Engineer: An aspartate on a strand of the target takes hydrogen bonds from the backbone of our nanobody's CDR2 loop. That target is an Asp23/Gls24 family envelope stress response protein from Micrococcales.

Target sequence: MPSYRVTAAIGLLQPGVAAPDVLPQAVAVAESMTTVEAHDVAVVRGQARVTVRFQADDDQTARRVGWAVLARLDELADISGRSVTRRFGSRWYPVRAQT

Starting nanobody: QVQLQESGGGLVQAGGSLTLSCAVSGLISSIYGMGWFRQAPGKEREFVAAIGFLAGRTYYTDSVKGRFTISRDNAKNTVFLQMNSLKPEDTAVYYCAALTDVFYGGADDEEGYDYWGQGTQVTVSS

Analyst: Every structure here, and every gain, loss or lack of change, is computed rather than measured. Numbering is sequential along each chain, with no antibody scheme.

Engineer: The first step makes the replacements G52→A and L54→V in the binder's CDR2. What happens?

Analyst: G52 grazes target L12 and that aspartate, D78, while L54 lies against target A9, I10 and G11. Predicted binding is reduced, so the starting design remains the baseline, our best so far. A52 presses on L12 and D78, and V54 shifts to target D78 and S80. Valine may be too short to cover leucine's patch, or alanine may crowd the loop.

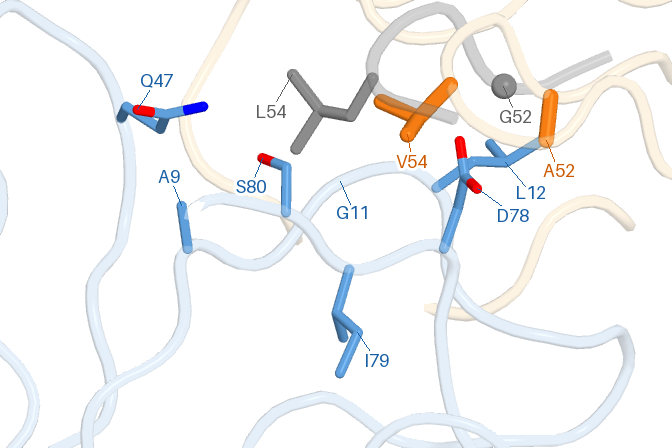
L54→V and G52→A near target A9, L12 and D78, with old side chains gray, new ones orange and target residues blue. In every panel, a dashed line is a polar contact in that particular model; some don't hold up in repeat predictions, and the text doesn't count them.

Engineer: What about L54→Y with R57→K?

Analyst: L54 covers target A9 to G11, and R57, also in CDR2, forms a salt bridge with target D74 and touches D78. The pair improves predicted binding and becomes the baseline. Y54 keeps leucine's contacts and also rests on target Q47, D78, I79 and S80. K57 retains the salt bridge and adds a hydrogen bond to the target's A77 backbone. The ring's wider coverage plausibly helps, though either replacement could be responsible.

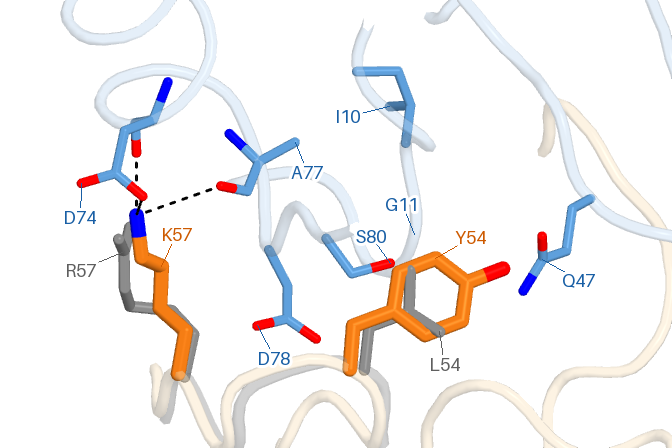
L54→Y and R57→K near target Q47, D74, A77 and D78.

Engineer: And Y54→K with Y59→K?

Analyst: Y54 spans the target strands around I10 and D78, and Y59 in CDR2 lies along target L12 to P15. Predicted binding is greatly reduced. The variant has no reliable modelled placement, so its contacts are unknown. Flexible, charged lysines are probably poor substitutes for these broad rings.

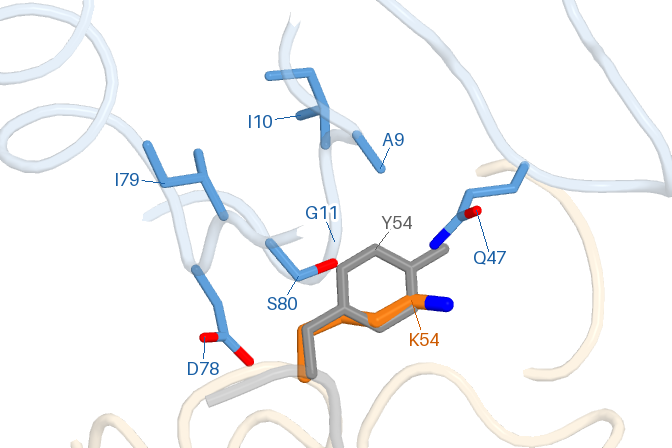
Y54→K with target I10, Q47 and D78.

Engineer: How do G52→Q and, in CDR3, A107→P fare?

Analyst: G52 sits close to target L12 and D78. A107 touches target L12 and P15 and pairs its backbone with that of L13. There is a large reduction in predicted binding, and the binder's position is uncertain. Proline lacks the amide hydrogen that such pairing can require, and glutamine may not fit where glycine does.

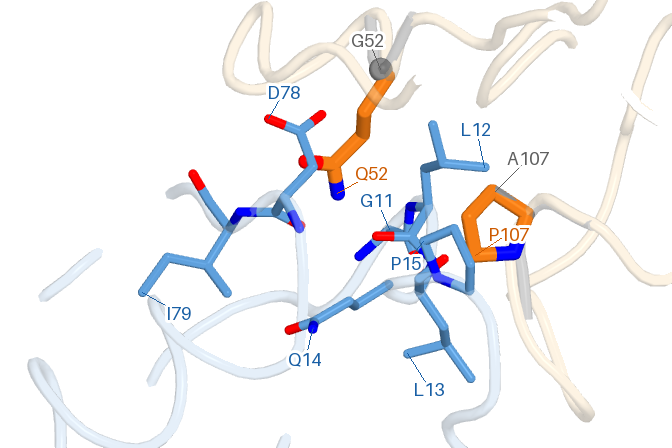
A107→P and G52→Q, overlaid on the baseline pose, near target L12, L13 and D78.

Engineer: Suppose we combine Y32→F in CDR1 with Y59→L.

Analyst: Y32 rests on target G11 and L12, and Y59 on L12 to P15. Predicted binding is sharply reduced. F32 keeps its contacts, but L59 misses target L13, and binder F47 and A107 lose target P15. Leucine may support this target loop less well, although the missing hydroxyl at position 32 could also matter.

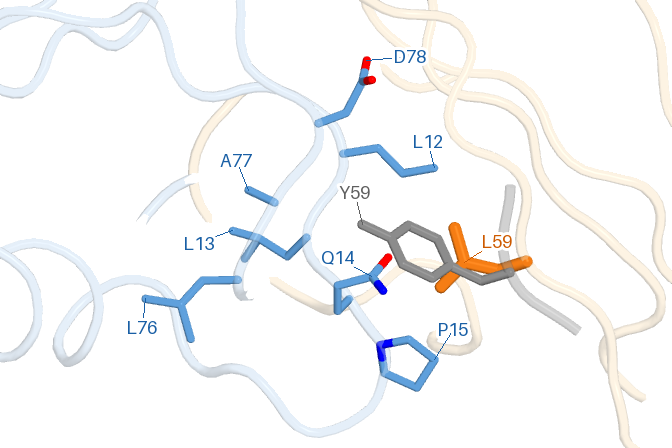
Y59→L beside target L12, L13, Q14 and P15.

Engineer: What comes of K57→Y and D108→M?

Analyst: K57 pairs with target D74, while D108 in CDR3 touches target P15 and hydrogen-bonds to the G16 backbone. This step reduces predicted binding greatly. Y57 hydrogen-bonds to D74 but cannot form a salt bridge. M108 loses the G16 bond, and binder G106 loses its backbone bond to target V17. Polar losses in either loop could explain the drop.

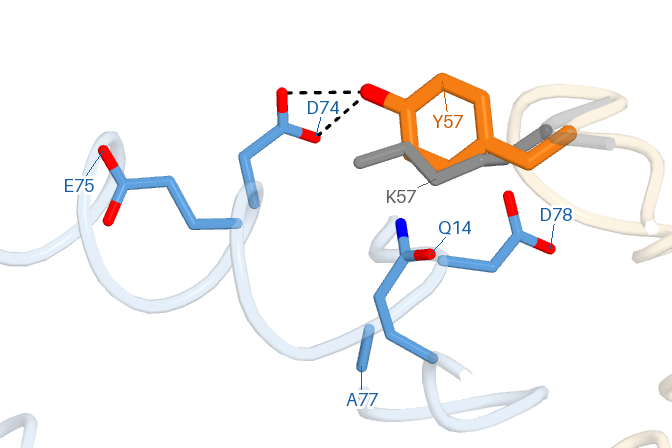
K57→Y near target D74, A77 and D78.

Engineer: Next, F53→W in CDR2 and Y113→P in CDR3?

Analyst: F53 bonds to target D78 through its backbone, and Y113 only brushes target L12. Predicted binding is much reduced, with no dependable structure to explain why. The larger ring or the proline might distort its loop.

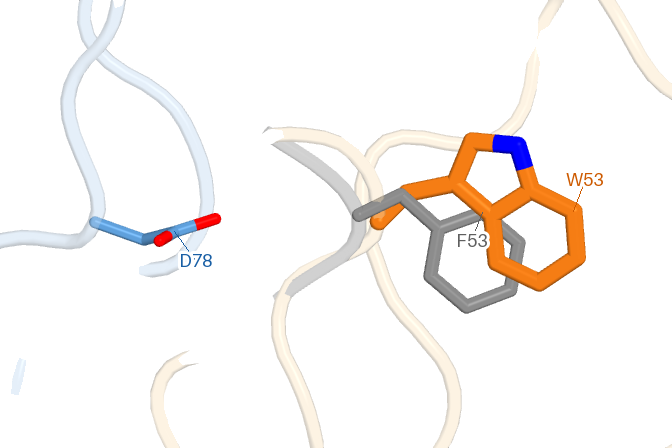
F53→W, overlaid on the baseline pose, beside target D78.

Engineer: What do Y32→K and Y54→R do?

Analyst: Y32 covers target G11 and L12, and Y54 reaches from target A9 across to S80. The result is strongly reduced predicted binding. K32 hardly reaches the target, and R54 gains a hydrogen bond to S80 but gives up A9 and I79. This surface seems to prefer rings to long charged chains.

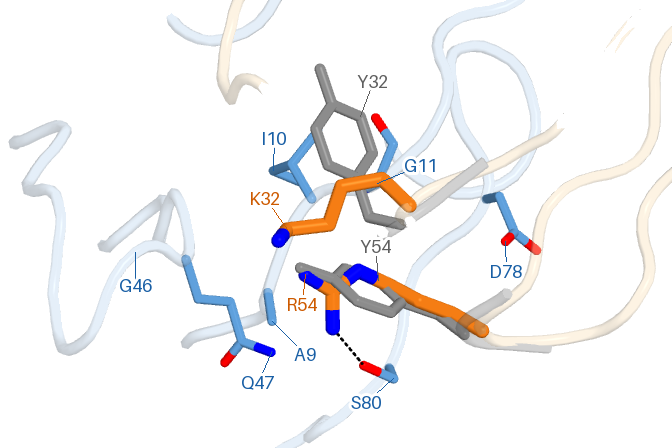
Y54→R and Y32→K near target A9, G11, D78 and S80.

Engineer: How about Y104→L and G105→K in CDR3?

Analyst: Both old residues are peripheral, Y104 skimming target A19, and G105 target L13 and V17. Predicted binding is essentially unchanged, and the baseline stays. L104 settles against target I10, L13 and A48, while K105 only grazes L13. The contacts don't explain why that extra packing brings no benefit.

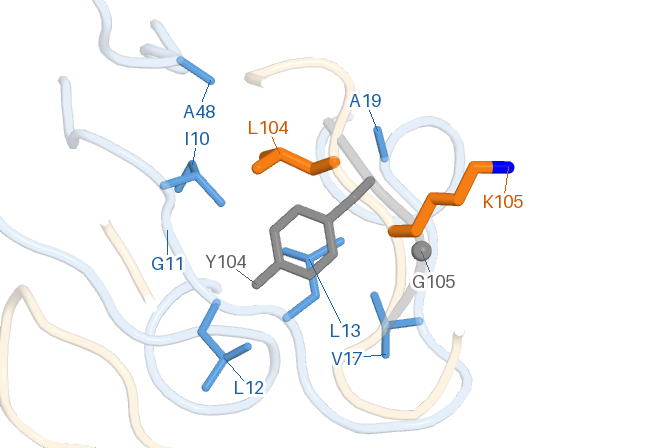
Y104→L and G105→K near target I10, L13 and A48.

Engineer: And L99→R with Y104→R, in the same loop?

Analyst: L99 makes only glancing contact with target L12, as Y104 does with A19. Predicted binding is improved, and both arginines join the baseline. R99 now lies against L12, R104 stays peripheral, and binder Y59 regains a hydrogen bond to the L12 backbone, though binder F47 loses P15. A closer fit around L12 may be the reason, but neither arginine is tested alone.

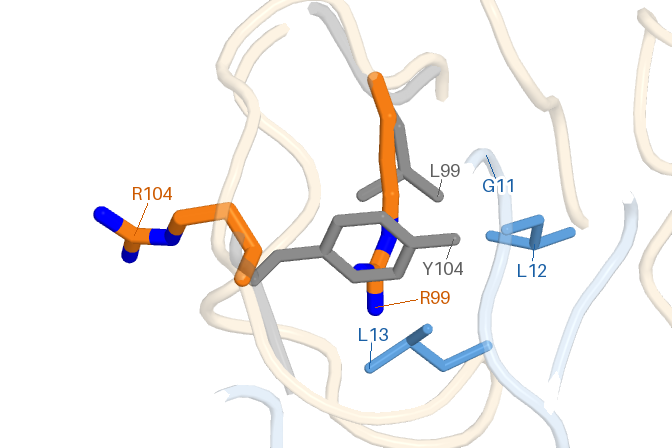
Y104→R and L99→R near target G11, L12 and L13.

Engineer: Back in CDR2, what follows from A55→P and K57→R?

Analyst: Both old residues offer backbone hydrogen bonds to target D78, and K57 also pairs with D74. Predicted binding is heavily reduced. R57 forms salt bridges with both aspartates, yet the backbone bonds from binder positions 53, 55 and 57 to D78 disappear. Arginine allows those bonds in the starting design, so proline, which cannot donate one, is the likelier cause.

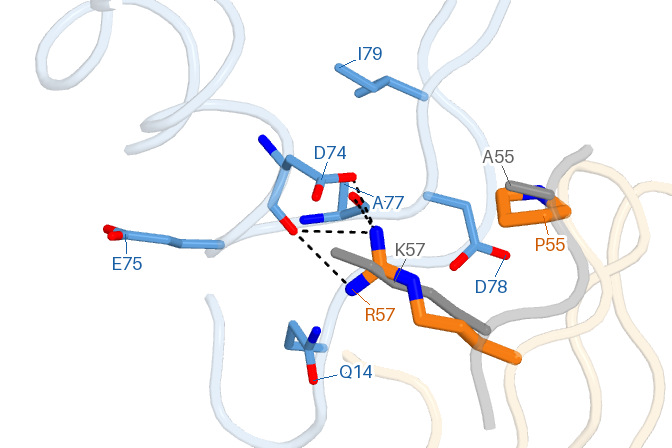
K57→R and A55→P near target D74, A77 and D78.

Engineer: What if K57→Y comes with G105→A?

Analyst: K57 holds target D74 and the A77 backbone, while G105 skims target L13 and V17. This brings a large reduction in predicted binding. A105 remains marginal, and Y57 touches D74 without a salt bridge. Both steps with Y57 fare badly, suggesting that positive charge matters here, though each includes another replacement.

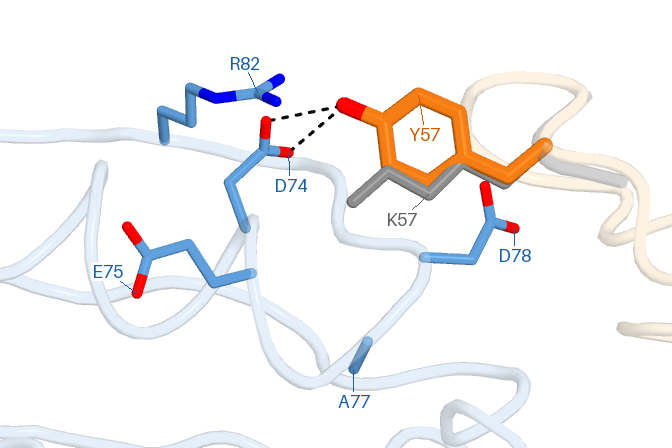
K57→Y with target D74, A77 and D78.

Engineer: Where do A107→I and D108→W lead?

Analyst: A107 and D108 sit against target P15 and bond to the backbone at L13 and G16, respectively. Predicted binding is reduced by a wide margin. The larger residues still touch P15, but those bonds vanish, as does the one from binder G106 to target V17. Bulk probably pushes the loops out of alignment.

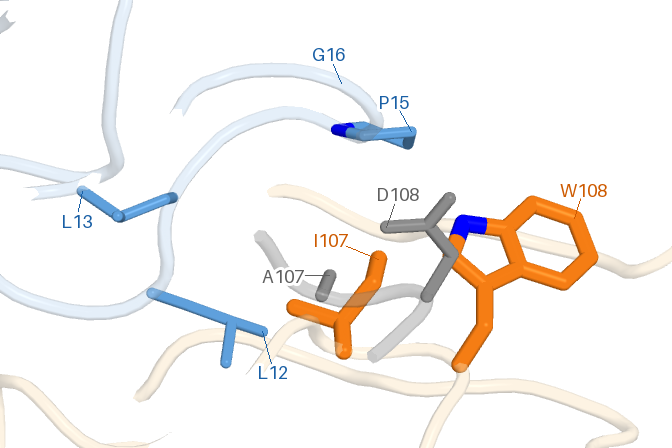
A107→I and D108→W near target L13, P15 and G16.

Engineer: Consider F53→Y with Y54→L.

Analyst: F53 contributes a backbone bond to target D78, and Y54 bridges the strands there. The step reduces predicted binding. Y53 keeps its bond, whereas the L54 side chain covers only target A9 to G11. That supports a role for tyrosine's reach at position 54, without ruling out a cost at 53.

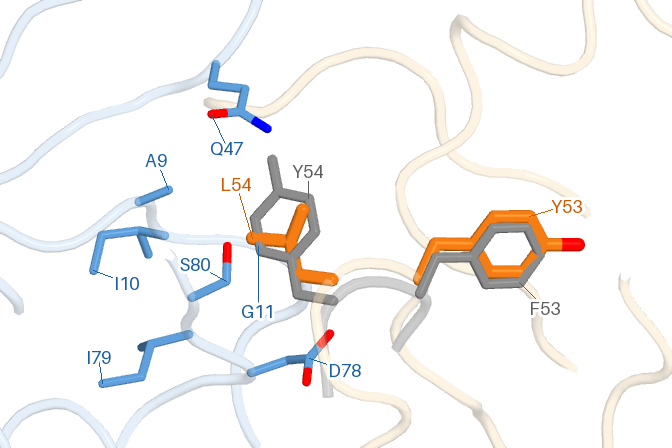
Y54→L and F53→Y near target A9, G11, D78 and S80.

Engineer: What about T100→K and G105→D in CDR3?

Analyst: T100 has no lasting contact with the target, and G105 just brushes target L13 and V17. Predicted binding is improved, making this the baseline. D105 rests on target A18 and hydrogen-bonds to the A19 backbone, where a helix begins. Exposed amides at a helix start suit a carboxylate, which may explain the gain. K100 still has no steady partner, but could contribute indirectly.

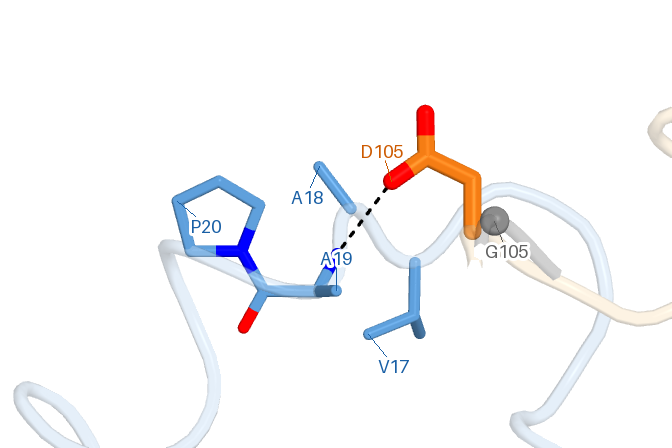
G105→D beside target V17, A18, A19 and P20.

Engineer: And G52→H with R104→L?

Analyst: G52 lightly touches target L12 and D78, and R104 target L13 and A19. Predicted binding is greatly reduced, and no trustworthy arrangement emerges. Leucine at 104 is tolerated in an earlier step, whereas every step enlarging position 52 loses ground, so crowding by histidine is the likelier explanation.

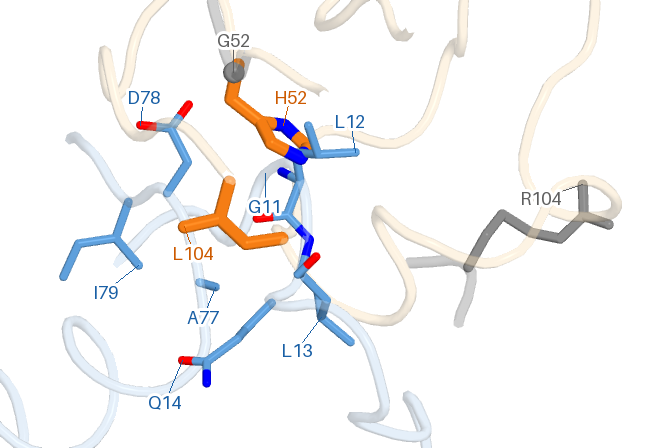
G52→H and R104→L, overlaid on the baseline pose, near target L12, L13 and D78.

Engineer: Which design is best overall?

Analyst: The baseline carrying L54→Y, R57→K, L99→R, T100→K, Y104→R and G105→D. Its predicted binding is greatly improved over the start, and its interface is modelled with confidence.

Final nanobody: QVQLQESGGGLVQAGGSLTLSCAVSGLISSIYGMGWFRQAPGKEREFVAAIGFYAGKTYYTDSVKGRFTISRDNAKNTVFLQMNSLKPEDTAVYYCAARKDVFRDGADDEEGYDYWGQGTQVTVSS

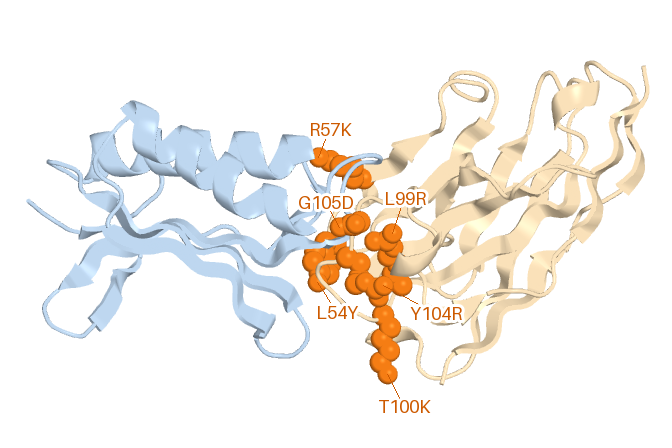
The final complex, with the target pale blue, the binder pale orange and side chains that differ from the start as orange spheres.

Engineer: So what does this target want from a binder?

Analyst: The predictions favor a CDR2 whose backbone bonds to target D78, with glycine at binder position 52, tyrosine at 54 to span the strands, and a positive side chain at 57 facing target D74. They also favor tyrosines at binder positions 32 and 59 along target G11 to P15.

In CDR3, the favored design keeps hydrophobic V102 and F103 against the target patch around V41, V43 and A48. Binder G106, A107 and D108 bond to the target loop's backbone, aspartate at 105 meets the helix start, and arginine at 99 lies on target L12.

The predictions argue against proline at binder positions 55 or 107, added bulk at 52, 107 or 108, and charged chains in place of the tyrosines at 32, 54 and 59. Since the replacements come in pairs, these individual preferences remain inferences.